Stepwise redesign of an antibody Fv against a PD-(D/E)XK nuclease-like protein

The target is the PD-(D/E)XK nuclease-like domain-containing protein from Pleosporales, possibly one domain of it.

Target sequence: MRQFYRRPYLHPRYMQQRSTWTLLQTTSAKPIPNFAPPYKDDPSGPKIVNFSINLVPPYGSSLESAIHGLLLHEPPQFLSINQTLNEAYEKPAAISIETKKGFYEEEDARFKLGMWVTAWQNRVAALRLTEKLVCTPLPGLIVFAHEWWLYWIVDQETAVDIIEFPISIGCTMTITGCYRIRYLLGVWIPETFLLWFKDKVLGLQEAE

Starting antibody, heavy and light variable domains: VH: DVQLQESGPSLVKPSQTLSLTCSVTGDSISIDEWSWIRKFPGNRLEYMGFVDNYGDTGYNPSLKSRISITRDTSKNQYYLDLNSVTTEDTATYYCANLRYGYWGQGTLVTVSA VL: DIVLTQSPATLSVTPGNSVSLSCRASQSVSASLHWYQQKSHESPRLLIKYIKILESGIPSRFSGSGSGTDFTLSINSVETEDFGMYFCQQFHDDTSTFGGGTKLEIK

Predicted complex (target, then binder):
Amino acid sequence: MRQFYRRPYLHPRYMQQRSTWTLLQTTSAKPIPNFAPPYKDDPSGPKIVNFSINLVPPYGSSLESAIHGLLLHEPPQFLSINQTLNEAYEKPAAISIETKKGFYEEEDARFKLGMWVTAWQNRVAALRLTEKLVCTPLPGLIVFAHEWWLYWIVDQETAVDIIEFPISIGCTMTITGCYRIRYLLGVWIPETFLLWFKDKVLGLQEAE
Amino acid sequence: DVQLQESGPSLVKPSQTLSLTCSVTGDSISIDEWSWIRKFPGNRLEYMGFVDNYGDTGYNPSLKSRISITRDTSKNQYYLDLNSVTTEDTATYYCANLRYGYWGQGTLVTVSA
Amino acid sequence: DIVLTQSPATLSVTPGNSVSLSCRASQSVSASLHWYQQKSHESPRLLIKYIKILESGIPSRFSGSGSGTDFTLSINSVETEDFGMYFCQQFHDDTSTFGGGTKLEIK
């Protein structure tokens, strides 16, 4: 398990702590069936992306407490903040990443990413005992060789995911591209997700 | 397998600084938070403080003027310095990663003249 | 400071019987409560995290329950290896404190 460095989003406390982010390989974990969106024409089984960037709540923080408060009454088969049951059950998957060899696989990658992120949205909605969260879209990435593309996953009425305009965020073959990817994934997208997650999923109104 | 081992002197004189080292194997201390806890005679446990993956620290307010926790990631070690000790600082000192329940064996430090 | 009060201070039990150990917090700690076992000359061992989640490798005769301020560690059919000290720990709102402990001893 690896972690990205992250700017602090903390109030001063007697134990000064910061949220961190970690890159996880997700290829060994299937979505809990209850949260997988229906797709009746696909016999190949559950869709799984390659990686995710997960929030690591600081030990003893109000963020960690709130996550475990949501999970407190969950039975073992649903004991996860995410759509999967694995060791990262307490680490929300903020950014999902699908990797492909080339653009000829783009349609498959979009489908996998959409299904995976929609399952996450369904899981979180079930934890809140509410209808789907209105605050969409959620970010996802498709990486074609060295080119990194940002997609937005928007859940439509039919549970078929629509990914809004893809944006190339950088290419790892250039220094400028690497810095752009690092900033977006290390700062801007995680900060935006964290504010949304605290407010809409956990009900914590501290940053506003 | 993660293992933590405390080391340092077992006897410290009053007014001196208590200095301990925690050596960690099986995991990197540059990931997650690493803590010091002590157990007094009579079985009372006290959380002392931590160092995190950024090198930032947090301390128990009762110790804040006297405690320093540092690390050396190249040696995979982190350290406790407790200044101006008194006989009331006699305790068994543990290093730990509390998120995953990893604890060292503990080292008894006696403060006496 | 959040004070954790464990009771009883000492609990004598014959192996095979079941026991419950109490931990009461001076204010709500949400789900941020762990239970530890410490036997003589050993380091603390994490038994239960977040009130009720059994740590890997801990026997199923241990269980945890409670909410808010009142928490219980239960041991169904105590075995001779279970004797020792038991501590609760809270880590709510960037603080951390331990209870005074309950000594579980053979009757």

All structures and outcomes here are computed, with the effect of each change inferred from how a structure prediction model rates the interface, and none is measured. Residues are numbered sequentially along each chain.

The first mutant carries two heavy-chain swaps, Y59I in CDR-H2 and R99F in CDR-H3. It is predicted to bind far worse than the starting design, which stays the running best. Heavy R99 hydrogen-bonds to the backbone of the target's P57, packs against the target's Y59 and forms a salt bridge with its E64, whereas heavy Y59 only grazes the target's Y14 and M15. With both swaps, the model finds no reliable placement. Phenylalanine cannot replace arginine's charge, which probably contributes, though the swaps are not separated.

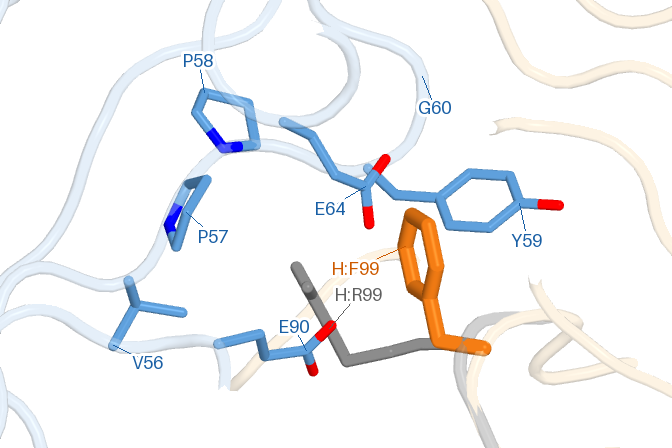
Heavy R99F, with the old side chain in gray, the new one in orange and target residues including P57, Y59 and E64 in blue, the mutant being laid onto the earlier pose. Throughout, dashed lines are the polar contacts of just the one model drawn; only those that persist from model to model count as bonds in the text.

Next come two light-chain swaps, A31L in CDR-L1 and F91L in CDR-L3. This mutant is also predicted to bind far worse, and the starting design is kept. Light A31 packs on the target's H68, and light F91 lies against the target's Y59 and G60. Neither contact can be read reliably in the mutant. Leucine is greasy but not aromatic, so losing the ring at 91 may matter; the pair alone cannot show it.

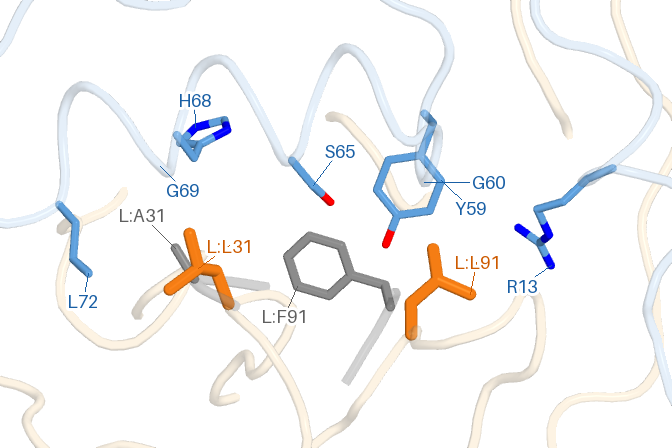
Light F91L and A31L, with target residues including Y59, G60 and H68.

The following mutant has a single swap, heavy Y100H in CDR-H3. It is predicted to bind about as well as the running best, and the swap is not carried forward. Y100 hydrogen-bonds to the target's K91; H100 has no lasting contact. The pose shifts, and light Q89 loses its hydrogen bond to the target's Y59. The K91 bond therefore seems to add little to the prediction.

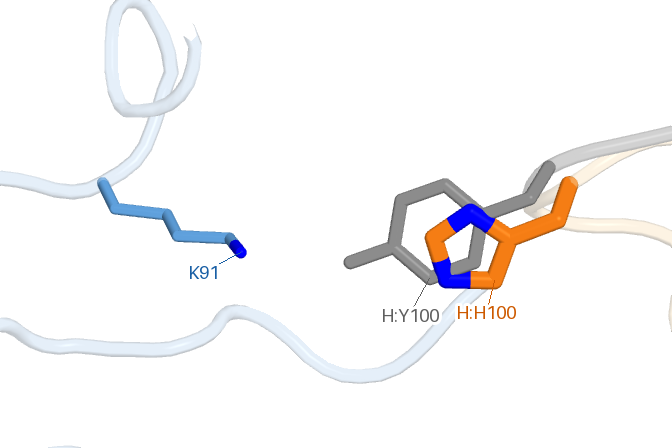
Heavy Y100H beside the target's K91.

Two heavy-chain swaps follow, E33Q in CDR-H1 and Y54F in CDR-H2. The mutant is predicted to bind better and becomes the running best, so both are carried forward. E33 bonds to and packs on the target's Q17. Q33 keeps the hydrogen bond, adds another to the backbone of the target's Y59, and packs on that residue. F54 still covers R18 and T20 of the target and now reaches S19, while light Q89 again loses its bond to Y59. A neutral amide may suit position 33 better than a charged acid, but the credit cannot be divided between the swaps.

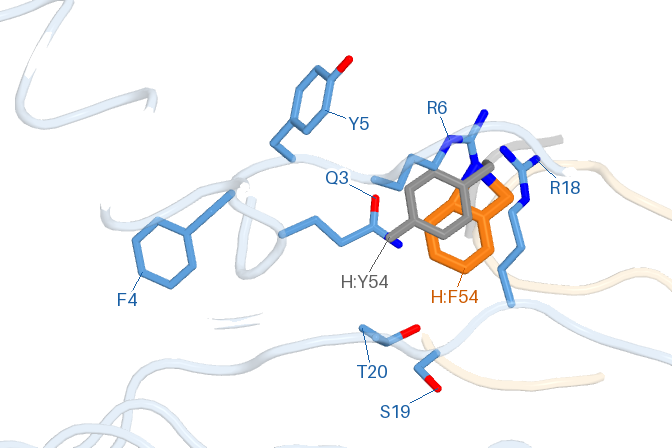
Heavy Y54F, with target residues including R18, S19 and T20.

Heavy N53Q and D56W, both in CDR-H2, are tried next. Predicted binding is essentially unchanged, and neither swap is kept. N53 hydrogen-bonds to the target's T20; Q53 packs there and bonds instead to the backbone of R18. D56 has a salt bridge with R18, while W56 merely skims Q16, Q17 and R18. The pose moves, costing heavy Q33 its bond to Q17 but giving light S30 a bond to S65, light I53 packing on L79 and light Q89 a bond to Y59. These gains may offset the lost salt bridge.

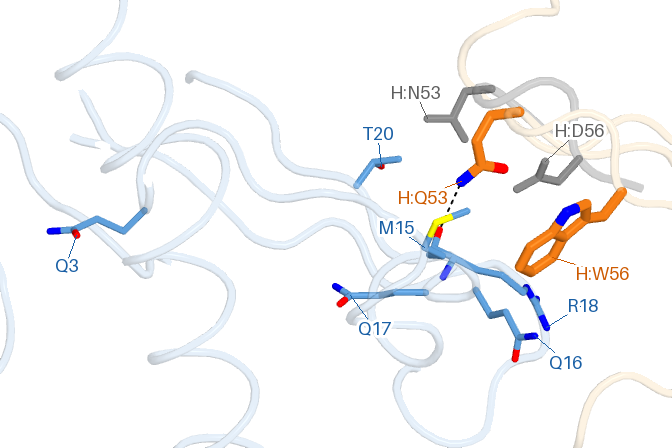
Heavy N53Q and D56W, with target residues including Q17, R18 and T20.

The next mutant pairs heavy F54R in CDR-H2 with light I51G in CDR-L2. It is predicted to bind worse, and the running best stands. R54 still packs on the target's R18 and bonds to its backbone, but sets one positive charge near another. G51 loses the packing of I51 on the target's L72, though light S67 now touches that leucine. The pose also shifts, and heavy D56 loses its salt bridge with R18. Charge repulsion is a plausible cause, but the glycine swap may share the blame.

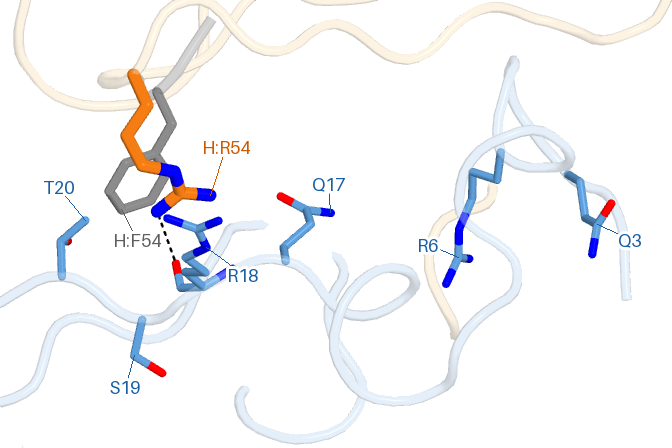
Heavy F54R, with target residues including R18, S19 and T20.

Heavy T57L in CDR-H2 is then combined with light A31L in CDR-L1. The result is predicted to be on a par with the running best, which is retained. T57 has no lasting contact and L57 only brushes the target's Y14, while L31 packs on H68 just as A31 does. Elsewhere, heavy Y100 bonds to K91 and light K49 to Y89, but light I51 loses its packing on L72 and light D94 its backbone bond to G60. Since A31L is tolerated here, F91L looks the likelier culprit in the earlier light-chain pair, although the backgrounds differ.

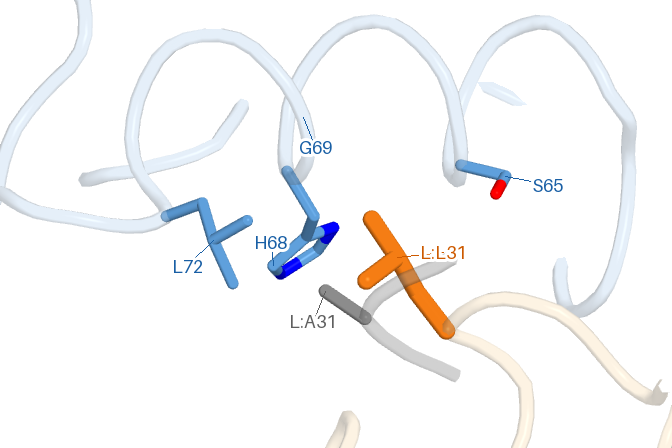
Light A31L, with target residues including H68 and L72.

Now heavy G58R in CDR-H2 is paired with light D94Y in CDR-L3. This mutant is predicted to bind better and becomes the running best, carrying both swaps forward. G58 skims the target's Y14 and M15, whereas R58 has no steady contact. D94 packs on M15; Y94 packs on G60 and S61 instead, and keeps the backbone-to-backbone hydrogen bond with G60. In the shifted pose, light Q89 regains its bond to Y59 and heavy Q33 loses its bond to Q17. Tyrosine's larger surface is a reasonable explanation, but the arginine's effect is not isolated.

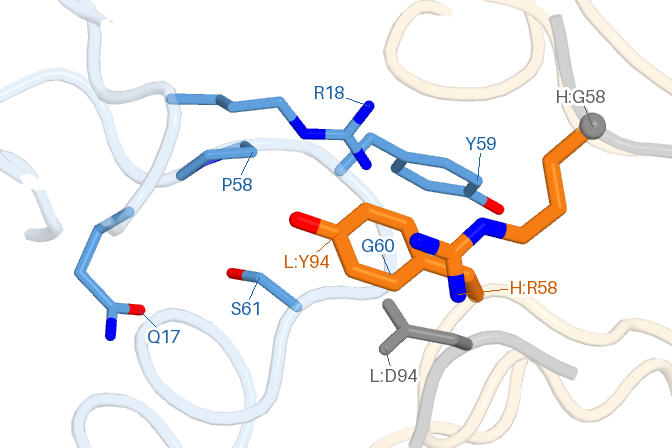
Light D94Y and heavy G58R, with target residues including R18, G60 and S61 and the old binder laid onto the new pose.

Heavy N53Q returns, this time alone. It is predicted to make no real difference, and N53 remains in the running best. Both side chains hydrogen-bond to the target's T20. The two share the same amide group, which probably explains why one stands in for the other.

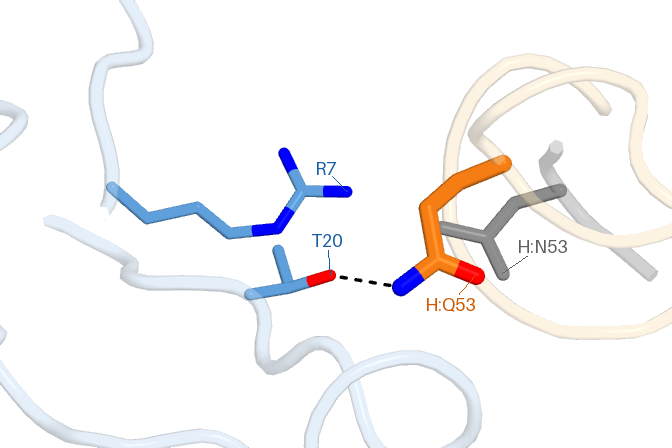
Heavy N53Q, with the target's R7 and T20.

Another pair changes heavy R58I in CDR-H2 and light Y94A in CDR-L3. It is predicted to bind worse, so R58 and Y94 stay. I58 gains packing on the target's M15, where R58 had no lasting contact. A94 just grazes G60, losing both the packing on G60 and S61 and the backbone bond. The likely cost is the tyrosine's lost surface, which the new isoleucine contact does not repay.

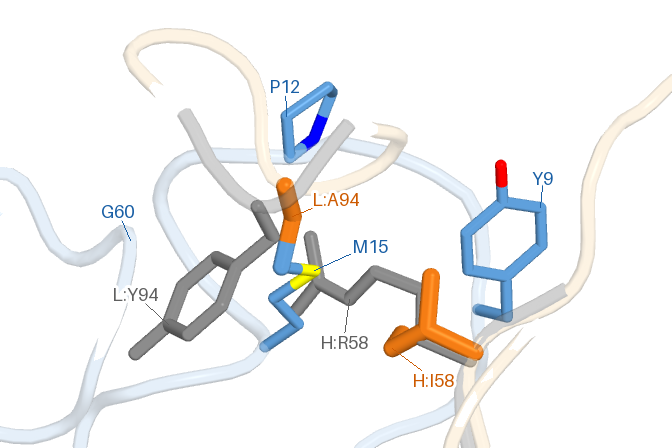
Light Y94A and heavy R58I, with target residues including M15 and G60 and the old binder laid onto the new pose.

Next are heavy N53F in CDR-H2 and heavy L98Y in CDR-H3. The mutant is predicted to bind far worse, leaving the running best in place. N53 bonds to the target's T20 and L98 packs on its Y59, but the model no longer places either position with confidence. Phenylalanine cannot form the side-chain hydrogen bond that asparagine and glutamine both make, a possible reason, though L98Y may be equally responsible.

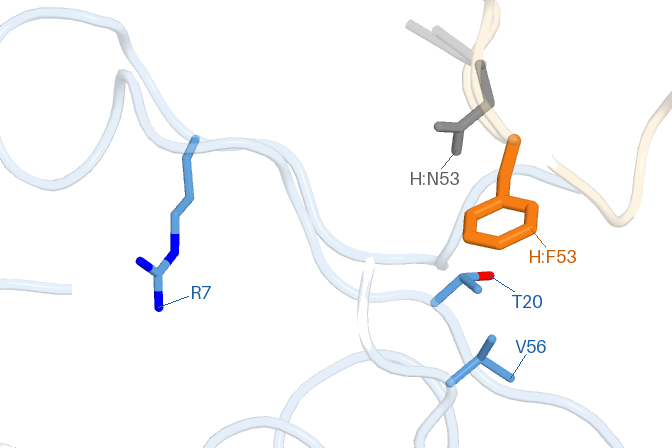
Heavy N53F, with the target's R7, T20 and V56.

Heavy R99V in CDR-H3 is tested with light I53M in CDR-L2. Binding is predicted to be worse, and neither swap is adopted. V99 still packs on the target's Y59 but loses the hydrogen bond to the backbone of P57. M53 keeps the packing on Y89 and gives up that on L79. Valine has no polar group to make the lost bond, which probably hurts, with an unknown share due to methionine.

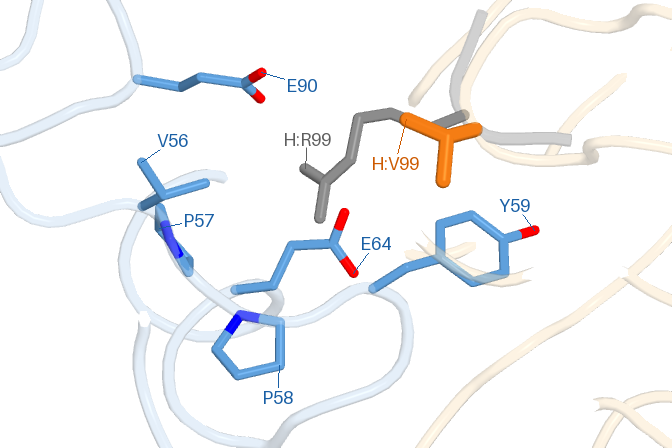
Heavy R99V, with target residues including P57, Y59 and E64.

The next two swaps are heavy Q33R in CDR-H1 and heavy F54N in CDR-H2. This mutant is predicted to bind far worse and is set aside. Q33 bonds to the backbone of the target's Y59 and packs on it, and F54 packs on R18; no dependable pose remains to show what replaces these contacts. Asparagine lacks the aromatic surface of F54, which may contribute, but the arginine cannot be ruled out.

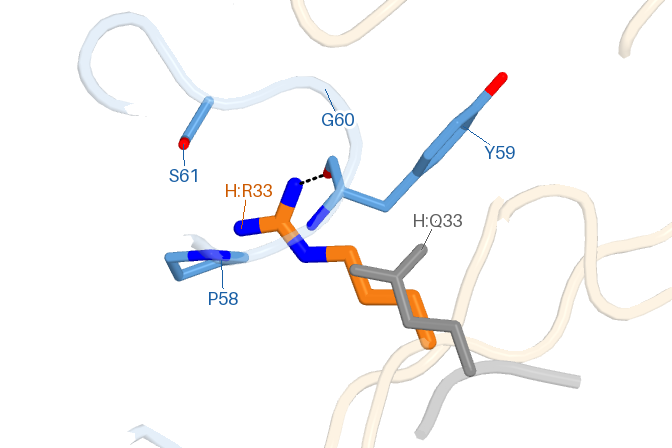
Heavy Q33R, with the target's P58, Y59, G60 and S61.

Light V29D, in CDR-L1, comes as a single swap. It is predicted to bind better, and D29 joins the running best. The local contacts do not explain this: V29 barely reaches the target's S65, and D29 has no steady contact at all. Elsewhere, heavy F54 adds packing on S19, light H34 bonds to Y59 and light K52 bonds to the backbone of L71, while light Q89 loses its bond to Y59. The benefit may be indirect, but its origin stays open.

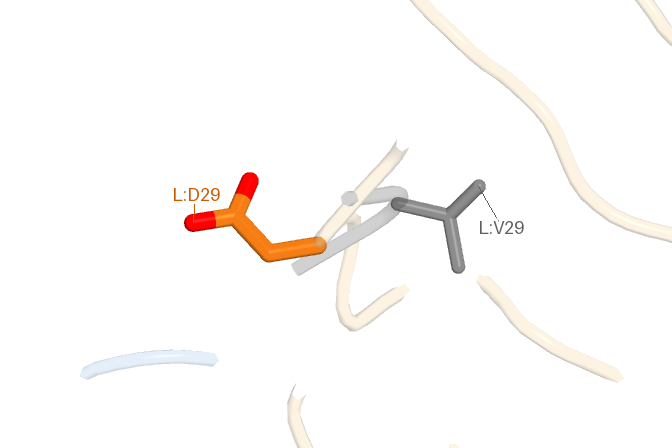
Light V29D, with the old binder laid onto the new pose and no target residue close enough to be drawn.

Heavy F54W and D56A, both in CDR-H2, are then combined. They are predicted to bind worse, and the running best is unchanged. W54 only skims Q17, R18, S19 and T20, where F54 packs firmly on R18 and S19. A56 loses the salt bridge with R18. Heavy R99 gains one with E64 and light H92 packs on S62, but light S30 loses its bond to S65, light D93 its packing on S62, and heavy R58 now sits near the like-charged R18. Alanine's missing charge is one probable factor; tryptophan's poorer fit may be another.

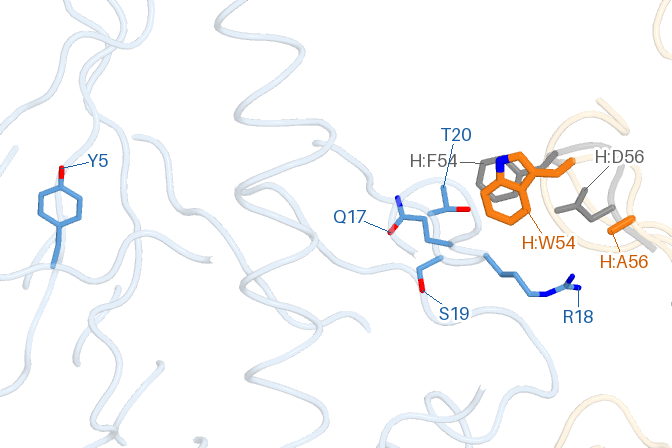
Heavy F54W and D56A, with target residues including Q17, R18, S19 and T20.

Heavy Q33R appears again, now beside heavy R99P in CDR-H3. Predicted binding is far worse, and both original residues are kept. Q33 and R99 each bond to target backbone, at Y59 and P57 respectively, and both pack on Y59. The model gives no trustworthy pose for the mutant. Proline's side chain cannot hydrogen-bond, a likely handicap at 99, but the swaps are again confounded.

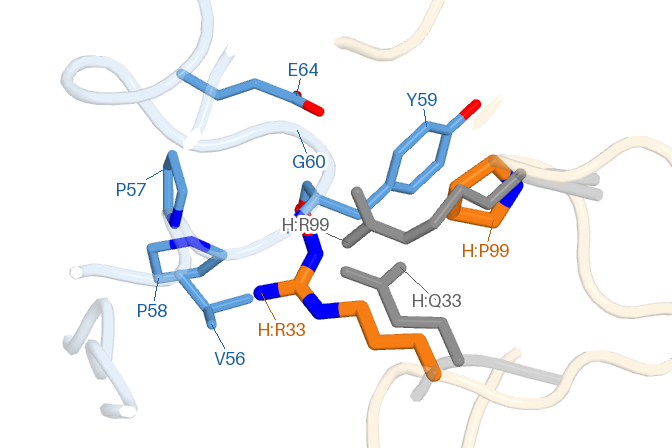
Heavy Q33R and R99P, with target residues including P57, Y59 and E64.

Heavy R99T in CDR-H3 is joined by light Y50K in CDR-L2. This mutant is predicted to bind far worse and is not adopted. R99 has the contacts just described, while light Y50 bonds to the target's E64 and packs on E64 and H68. None can be traced confidently after the swaps. Threonine is shorter than arginine and uncharged, which may matter, but lysine's loss of the aromatic ring could matter as much.

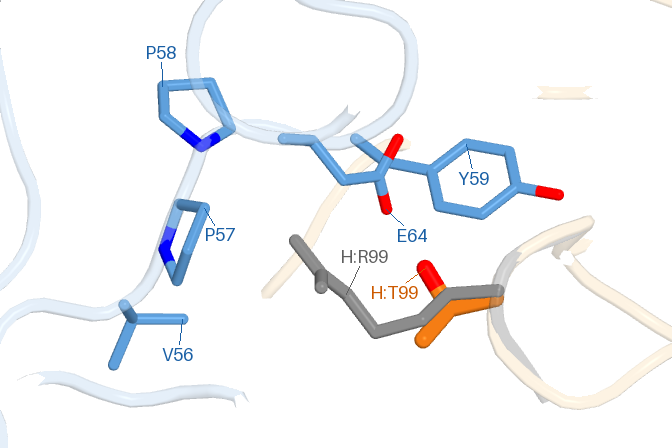
Heavy R99T, with target residues including P57, Y59 and E64 and the mutant laid onto the earlier pose.

The best design overall therefore carries heavy E33Q, Y54F and G58R with light V29D and D94Y, and is predicted to bind far better than the starting antibody.

Final antibody, heavy and light variable domains: VH: DVQLQESGPSLVKPSQTLSLTCSVTGDSISIDQWSWIRKFPGNRLEYMGFVDNFGDTRYNPSLKSRISITRDTSKNQYYLDLNSVTTEDTATYYCANLRYGYWGQGTLVTVSA VL: DIVLTQSPATLSVTPGNSVSLSCRASQSDSASLHWYQQKSHESPRLLIKYIKILESGIPSRFSGSGSGTDFTLSINSVETEDFGMYFCQQFHDYTSTFGGGTKLEIK

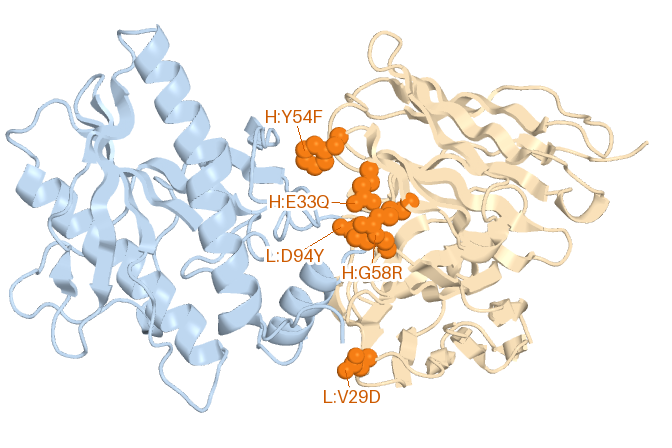
The whole final complex, with the target in pale blue, the binder in pale orange and the side chains that differ from the start as orange spheres.

The predictions favor a binder that surrounds the target's Y59 and G60 with polar and aromatic side chains. Heavy 99 wants arginine: phenylalanine, valine, proline and threonine all fare worse, though always with a partner swap. Heavy 33 favors neutral glutamine, and arginine there appears only in failing pairs. Light 91 probably needs its aromatic ring, and light 94 favors tyrosine over aspartate or alanine, again judged from pairs.

Around the target's R18 and T20, heavy 54 favors phenylalanine; arginine, asparagine and tryptophan all accompany losses. Aspartate at heavy 56 supplies a salt bridge to R18, though a shifted pose can apparently do without it. Heavy 53 accepts asparagine or glutamine, while phenylalanine is suspect. On the light chain, tyrosine at 50 and isoleucine at 51 and 53 make contacts worth keeping, although their replacements were never tested alone. Heavy 57 and 100 and light 31 appear tolerant. Aspartate at light 29 is favored without a clear contact to explain it, and the value of arginine at heavy 58 remains unresolved. Above all, the predictions advise against adding positive charge near R18 or giving up the arginine at heavy 99.